# Substitutions in a minibinder against a DUF469 protein

The target is a DUF469 domain-containing protein from Burkholderiaceae. Its site comprises a strand edge flanked by helices and loops.

Target sequence: MSKRHNRRQRKKLHLDEFQEFGFFVAAKYQDQLDARDREDLLDEFLAFIEANGMLAAVSTDTCVDAYLISEAARGSATEDHRQLVRAWLENRSELNGIEVRELSDAWYPPVTVI

Starting 71-residue minibinder: LRRYRFSRALIKKIARRIVEEYPDELSFEEYKYKILAQADAIMGNGGEASDEELERLIDEVLAEVLAELNQ

Computed backbone of the complex, before any changes:
Amino acid sequence: MSKRHNRRQRKKLHLDEFQEFGFFVAAKYQDQLDARDREDLLDEFLAFIEANGMLAAVSTDTCVDAYLISEAARGSATEDHRQLVRAWLENRSELNGIEVRELSDAWYPPVTVI
Amino acid sequence: LRRYRFSRALIKKIARRIVEEYPDELSFEEYKYKILAQADAIMGNGGEASDEELERLIDEVLAEVLAELNQ
């Protein structure tokens, strides 16, 4: 028998009508940016994200990769959020190669085959 | 060297979801493992290296979530 979720289960697990969408962003640090300046940039980025109703998961080395979601208990990131973040990143001289991806499922992301 | 930075509230959303999915079913360490696995999945990095700061954040946040359920 297939395991079907009732409405309460779907809501708790963020399935179907309760899906939440986020989006991925990527950028590269300028070569001459030292470790202290990279940390300051990340602190500013996180502060900006949180000030604008979003939450971030960031992975960084020579690049910055981040997944962004709405802070709302039951809500998705929006196209307005995407454009806001794109503008912030593009306005930073410390960063280049800005990429802002389409909205995707935040809790059950698709497997990417490369 | 790769580093991770997470909004505290993001980790808290993950923790609440996992605790609600397995209510009273797991040990603290089992909940922590699932929270870490979900954080890695959200980043899409395959869950390779764990960051010591992320683990401390998960510890703090999981303890908060479990305490809130006792209210």

All structures and binding changes are computed predictions, not measurements. Below, substituted residues belong to the binder, and the partners they touch belong to the target.

## The binder's strand and neighbouring helices

The first design changes leucine 1 to tyrosine, arginine 2 to glutamine and tyrosine 4 to isoleucine. Leu1 grazes the target, Arg2 forms salt bridges with Asp61 and Asp65, and Tyr4 rests on Ser59. Binding is predicted to be weaker. Gln2 keeps a hydrogen bond to Ser59 but neither salt bridge, so the lost charge may be responsible.

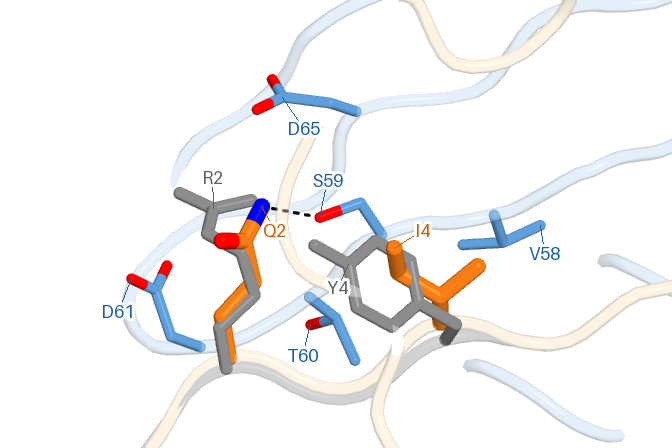
Arginine 2 to glutamine and tyrosine 4 to isoleucine (old side chains gray, new orange), with target Ser59, Asp61 and Asp65 in blue. These views use one predicted model apiece and draw its polar contacts as dashes; the text follows the consensus of the predictions, so the two can differ.

Next come alanine 9 to arginine, isoleucine 14 to methionine, aspartate 24 to glycine and isoleucine 42 to leucine. Ala9 touches Leu55, Ile14 touches Trp107 and Ile42 touches Tyr67; Asp24 has no steady partner. This variant is predicted to bind more tightly and becomes the working design. Arg9 adds a salt bridge to Glu71 and Leu42 reaches Ala106, either of which could help.

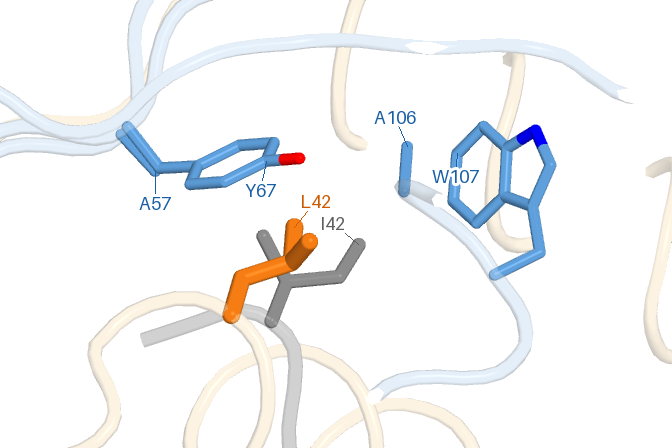
Isoleucine 42 to leucine, beside target Tyr67 and Ala106.

Arginine 3 to leucine, serine 7 to glutamine and leucine 42 to isoleucine alter a salt bridge to Glu39, a hydrogen bond to Glu50 and packing against Tyr67 and Ala106, respectively. Predicted binding weakens. The Glu39, Glu50 and Ala106 contacts all disappear, so their costs cannot be separated.

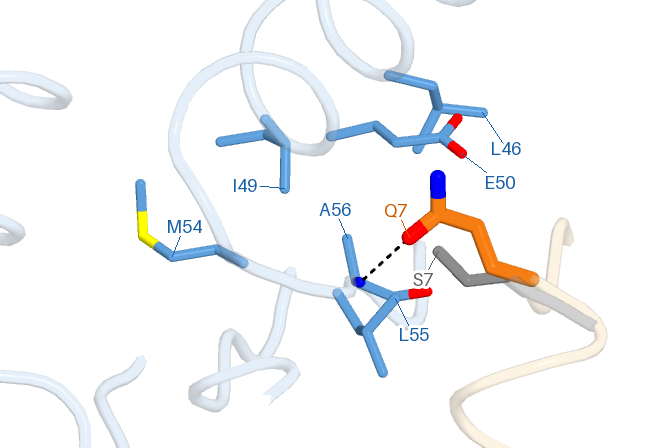
Serine 7 to glutamine, near target Leu46, Glu50 and Leu55.

Arginine 3 to leucine recurs with serine 7 to arginine and methionine 43 to lysine. Met43 lies across the target strand from Ala57 to Ser59. The design is predicted to bind much more weakly and has no reliable placement. Arginine may crowd position 7, while lysine may bring charge to a packed surface.

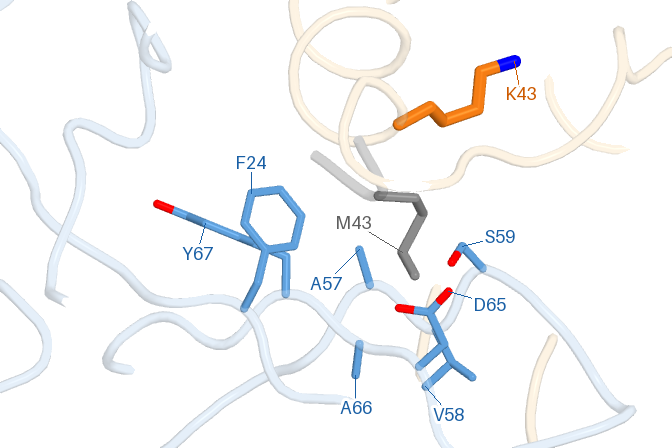
Methionine 43 to lysine, by target Ala57, Val58 and Ser59.

Another design combines leucine 1 to isoleucine, tyrosine 4 to isoleucine, phenylalanine 6 to glutamate and leucine 10 to histidine. Phe6 touches Ala57, and Leu10 sits among Leu55, Ala56, Ala57 and Ile69. Much weaker binding is predicted. The geometry is uncertain, but polar groups probably suit this nonpolar patch poorly.

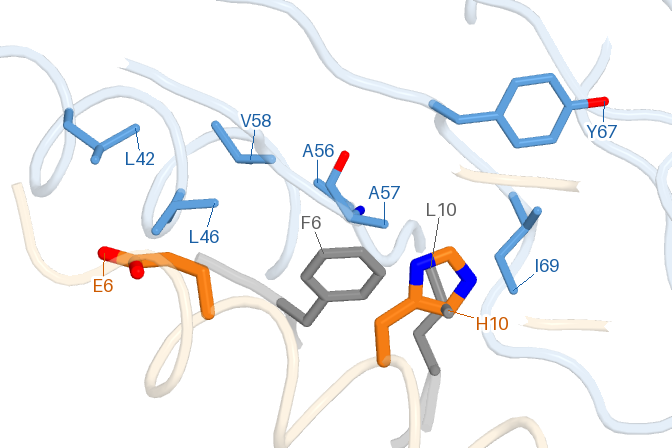
Leucine 10 to histidine and phenylalanine 6 to glutamate, near target Ala57 and Ile69.

Arginine 9 to histidine, methionine 14 to glutamate, arginine 17 to asparagine and alanine 41 to methionine follow. Arg9 pairs with Glu71, Met14 and Arg17 touch Trp107, and Ala41 grazes Pro109. Predicted binding is far weaker, with no dependable arrangement. Lost cover over the target's tryptophan is one plausible cause.

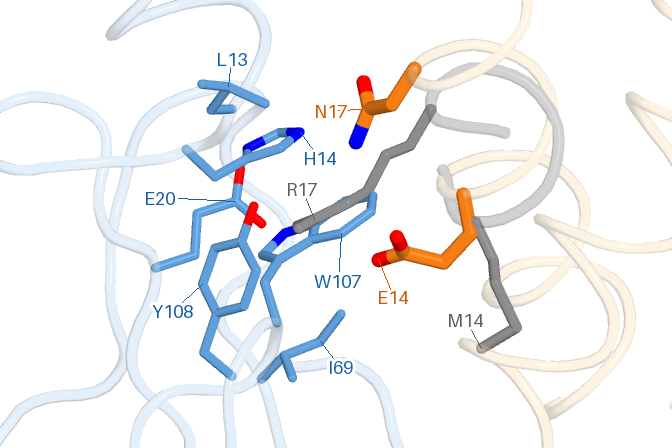
Arginine 17 to asparagine and methionine 14 to glutamate, around target His14 and Trp107.

The next substitutions are arginine 9 to valine, leucine 10 to proline, glutamate 21 to aspartate and alanine 41 to arginine. Arg9 and Leu10 share Leu55, while the others make little or no contact. The variant is expected to bind much more weakly and cannot be placed confidently. Proline, lacking a backbone hydrogen-bond donor, may disrupt the first helix.

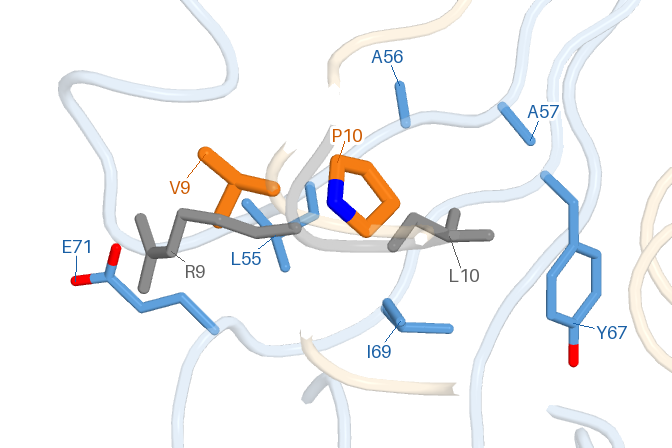
Leucine 10 to proline and arginine 9 to valine, beside target Leu55, Ile69 and Glu71.

Arginine 3 to leucine now joins phenylalanine 6 to alanine and alanine 41 to phenylalanine. Arg3 pairs with Glu39, Phe6 touches Ala57 and Ala41 grazes Pro109. This combination is predicted to bind much more tightly and becomes the working design. Leu3 trades the salt bridge for packing against Arg38, Glu39 and Thr60, keeping its backbone hydrogen bond to Thr60. Ala6 still touches Ala57, Phe41 has no steady partner, and binder Leu10 now reaches Trp107. Leucine may suit the carbon-rich stems of the charged target residues, and alanine may let the binder settle closer, but neither effect is isolated.

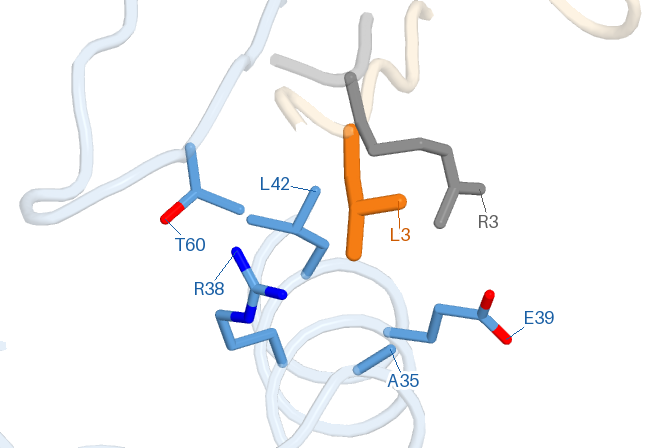
Arginine 3 to leucine, among target Arg38, Glu39 and Thr60.

## The target's strand edge and surrounding loops

Serine 7 to arginine, glutamate 20 to aspartate, methionine 43 to lysine and glutamate 60 to aspartate come next. Ser7 bonds to Glu50 and Ala56, binder Glu20 touches Lys12 and Leu13, Met43 covers the strand, and Glu60 has no partner. Binding is predicted to be much weaker. The binder adopts a different orientation, with Arg7 merely brushing Val58 and Lys43 disengaged, suggesting that the original one accommodates these long cations poorly.

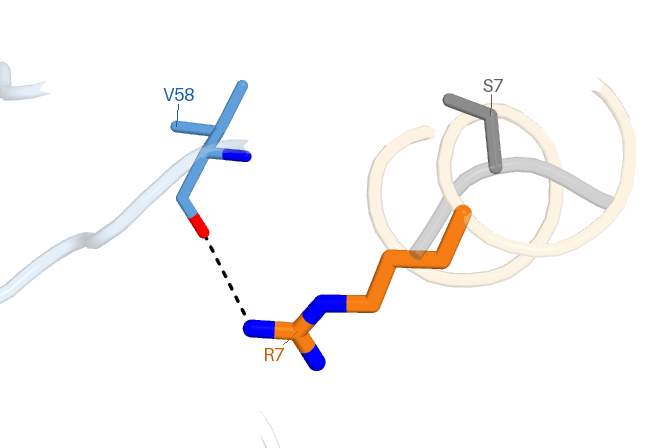
Serine 7 to arginine near target Val58, with the old binder overlaid on the new pose.

Methionine 43 to lysine, over the same strand, is then combined with alanine 37 to asparagine and glutamate 53 to alanine, both without steady contacts. Predicted binding again weakens greatly. Lys43 touches Ala57 and Ser59 but loses Val58. This points to a need for uncharged packing, although the other substitutions could affect the binder's helices.

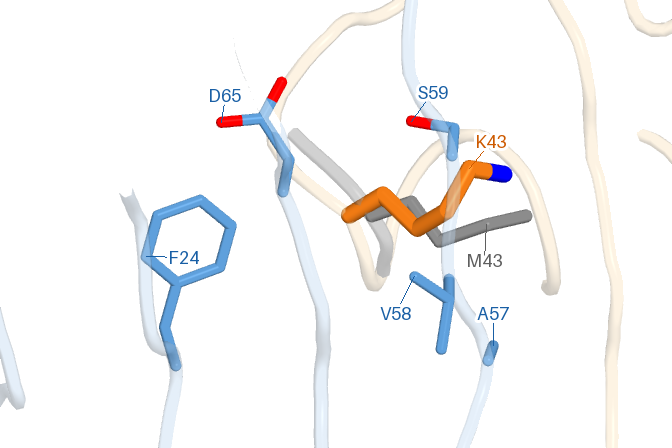
Methionine 43 to lysine, near target Phe24, Ala57, Val58 and Ser59.

A further design carries leucine 3 to glutamate, arginine 5 to proline, leucine 10 to tyrosine and glycine 44 to serine. Leu3 and Arg5 make backbone hydrogen bonds with Thr60 and Val58, Leu10 fills the nonpolar patch, and Gly44 grazes Phe24. It is predicted to bind far more weakly. The binder shifts and positions 3 and 5 detach, although Tyr10 remains on the patch. Proline probably interrupts the strand pairing.

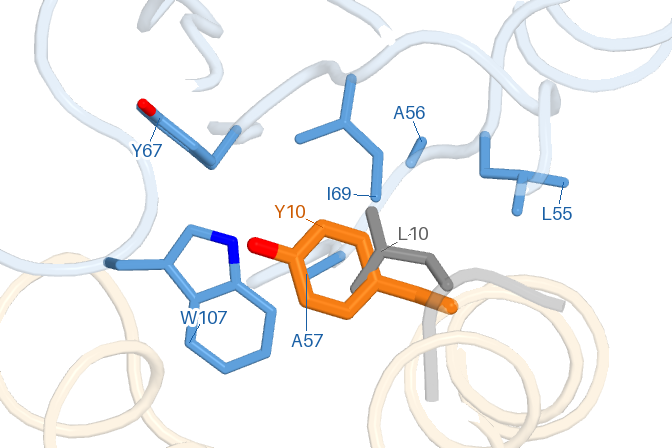
Leucine 10 to tyrosine, among target Leu55, Tyr67 and Ile69.

Methionine 14 to isoleucine, glutamate 20 to aspartate and alanine 37 to asparagine affect packing against Trp107, packing against Lys12 and Leu13, and a non-contacting position. Much weaker binding is predicted. Asp20 gains a salt bridge to Lys11, but Ile14 leaves Trp107 and binder Ser7 loses a hydrogen bond to Ala56. The peripheral gain apparently cannot offset these central losses.

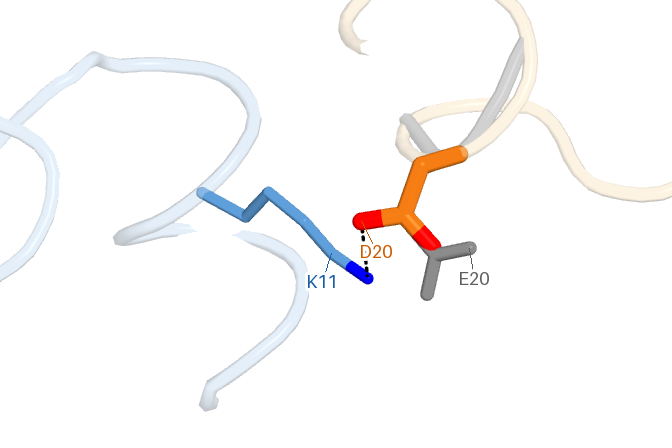
Glutamate 20 to aspartate near target Lys11, with the old binder overlaid on the new pose.

Arginine 2 to methionine, leucine 3 to phenylalanine and lysine 13 to leucine follow. Arg2 pairs with Asp61, Leu3 lies against Arg38 and Glu39, and Lys13 bonds to target Glu20 and the Ala72 backbone. The design is expected to bind much more weakly, and its placement is unresolved. Removing two salt bridges is a likely contributor.

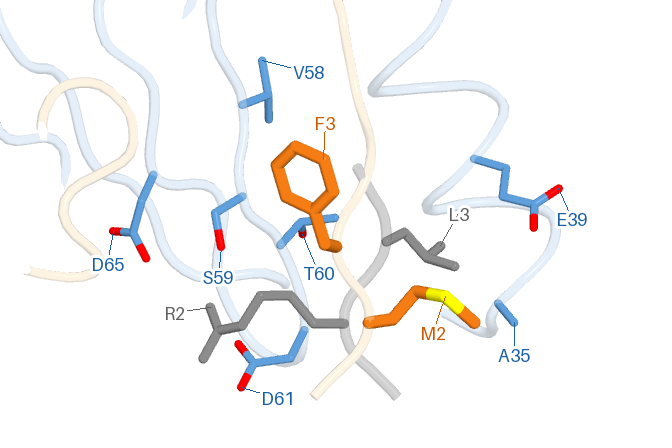
Leucine 3 to phenylalanine and arginine 2 to methionine, near target Glu39, Thr60 and Asp61.

The next design makes leucine 3 to histidine, alanine 6 to phenylalanine, arginine 9 to alanine and asparagine 45 to isoleucine substitutions. The old partners include Arg38, Ala57, Glu71 and Ser59, respectively. Predicted binding is far weaker. His3 retains only Thr60, Ala9 loses Glu71, Ile45 loses the hydrogen bond to Ser59, and Phe6 adds bulk without a new partner. Several losses probably add up.

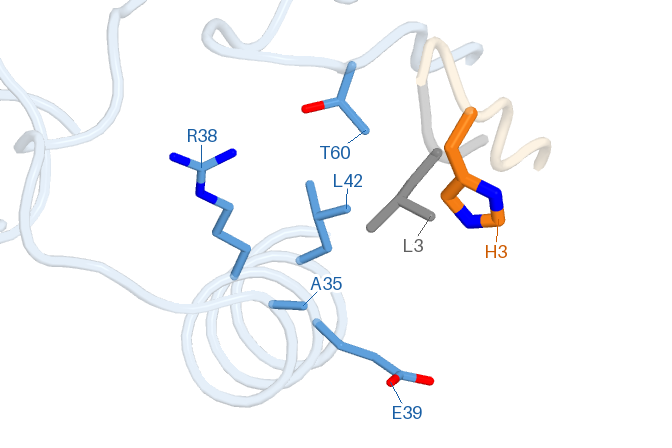
Leucine 3 to histidine, beside target Arg38, Glu39 and Thr60.

Tyrosine 4 to glutamate and serine 7 to glutamine accompany alanine 49 to threonine. Tyr4 rests on Ser59, Ser7 bonds to Glu50 and Ala56, and Ala49 has no steady contact. The variant is predicted to bind much more weakly. Glu4 and Gln7 disengage as the binder shifts, moving its Arg2 from Asp61 toward Asp43. Serine's short hydroxyl side chain may help keep the strands aligned.

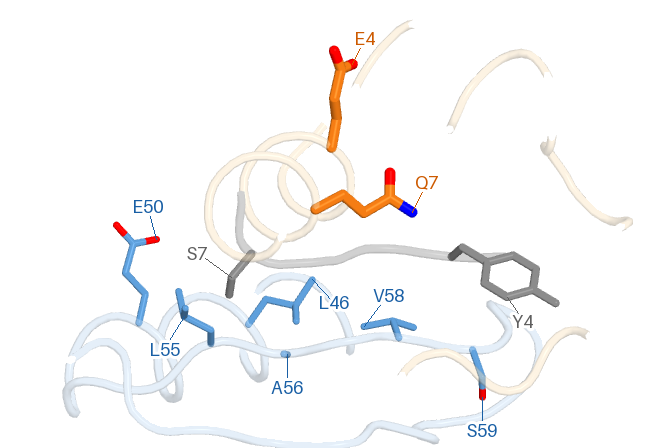
Serine 7 to glutamine and tyrosine 4 to glutamate, near target Glu50, Ala56 and Ser59.

## Charged partners and packing surfaces

Arginine 2 to methionine, arginine 5 to methionine, lysine 13 to asparagine and glutamate 20 to arginine are made together. The first three old residues pair with target Asp61, Asp43 and Glu20, while the fourth touches Lys12 and Leu13. Far weaker binding is predicted, without a trustworthy complex. The target's acidic groups are presumably left without countercharges.

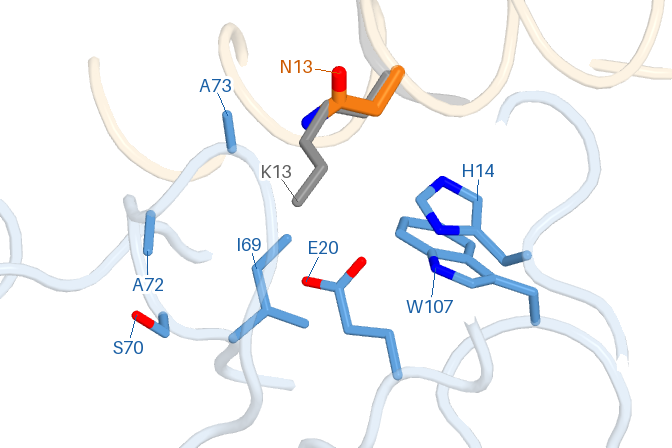
Lysine 13 to asparagine near target Glu20, Ala72 and Trp107, with the variant overlaid on the earlier pose.

Methionine 14 to isoleucine and leucine 42 to isoleucine restore the starting residues facing Trp107 and Tyr67, alongside isoleucine 58 to valine, which has no steady partner. Predicted binding weakens greatly. Ile42 keeps Tyr67, but Ile14 only brushes Trp107 and binder Leu10 loses it. Flexible methionine may fit the ring better than branched isoleucine, though Val58 could also alter the binder's fold.

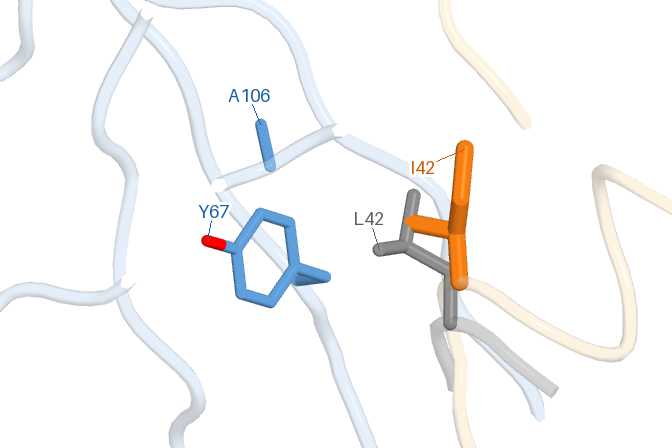
Leucine 42 to isoleucine, beside target Tyr67 and Ala106.

Arginine 9 to alanine, leucine 42 to methionine and methionine 43 to tryptophan change the residues facing Glu71, Tyr67 and the target strand. This design is expected to bind much more weakly. Trp43 adds a hydrogen bond to the Val58 backbone, but Met42 swaps Tyr67 for Trp107, and the salt bridges to Glu71 and Asp43 vanish. These losses seem to outweigh the new bond.

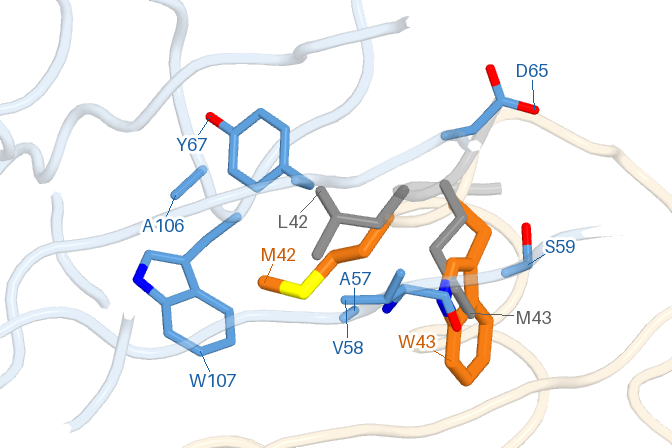
Methionine 43 to tryptophan and leucine 42 to methionine, near target Val58, Tyr67 and Trp107.

Tyrosine 4 to valine, arginine 5 to glutamate and serine 7 to tryptophan replace partners of Ser59, Asp43 and Glu50. Binding is predicted to be much weaker. The binder shifts, Val4 and Glu5 lose contact, and Trp7 moves to Ala57 and Val58. Repulsion from target Asp43 and crowding at position 7 are both plausible.

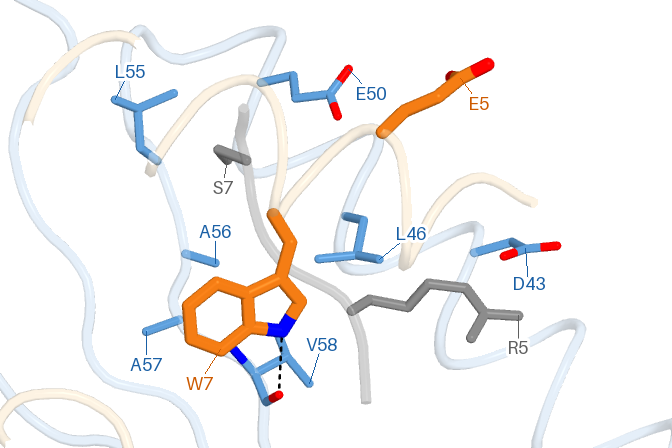
Serine 7 to tryptophan and arginine 5 to glutamate, near target Asp43, Glu50 and Val58.

## The whole interface

The best design carries arginine 3 to leucine, phenylalanine 6 to alanine, alanine 9 to arginine, isoleucine 14 to methionine, aspartate 24 to glycine, alanine 41 to phenylalanine and isoleucine 42 to leucine. It is predicted to bind much more tightly than the start, with a confidently modelled interface.

Final sequence: LRLYRASRRLIKKMARRIVEEYPGELSFEEYKYKILAQADFLMGNGGEASDEELERLIDEVLAEVLAELNQ

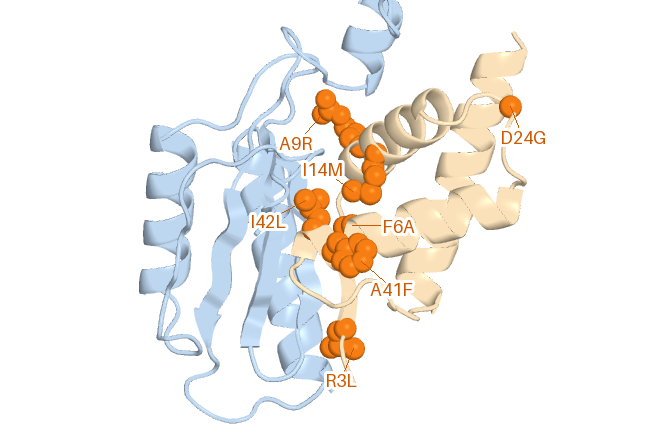
The final complex, with the target pale blue, the binder pale orange and substituted side chains as orange spheres.

The predictions favor a binder whose backbone at positions 3, 5 and 7 pairs with target Thr60, Val58 and Ala56. They prefer leucine at 3 together with alanine at 6, and a serine at 7 that bonds to Glu50. Nonpolar side chains suit the centre: Leu10 against Leu55 and Ile69, Met14 against Trp107, Leu42 against Tyr67, and Met43 over the strand. Around them, positive residues at 2, 5, 9 and 13 meet target Asp61, Asp43, Glu71 and Glu20.

Weaker predicted binding accompanies proline in the strand or first helix, larger residues at 7, charge at 6, 14 or 43, and removal of those surrounding positive charges. Because the substitutions come in groups, each single-position preference remains an inference.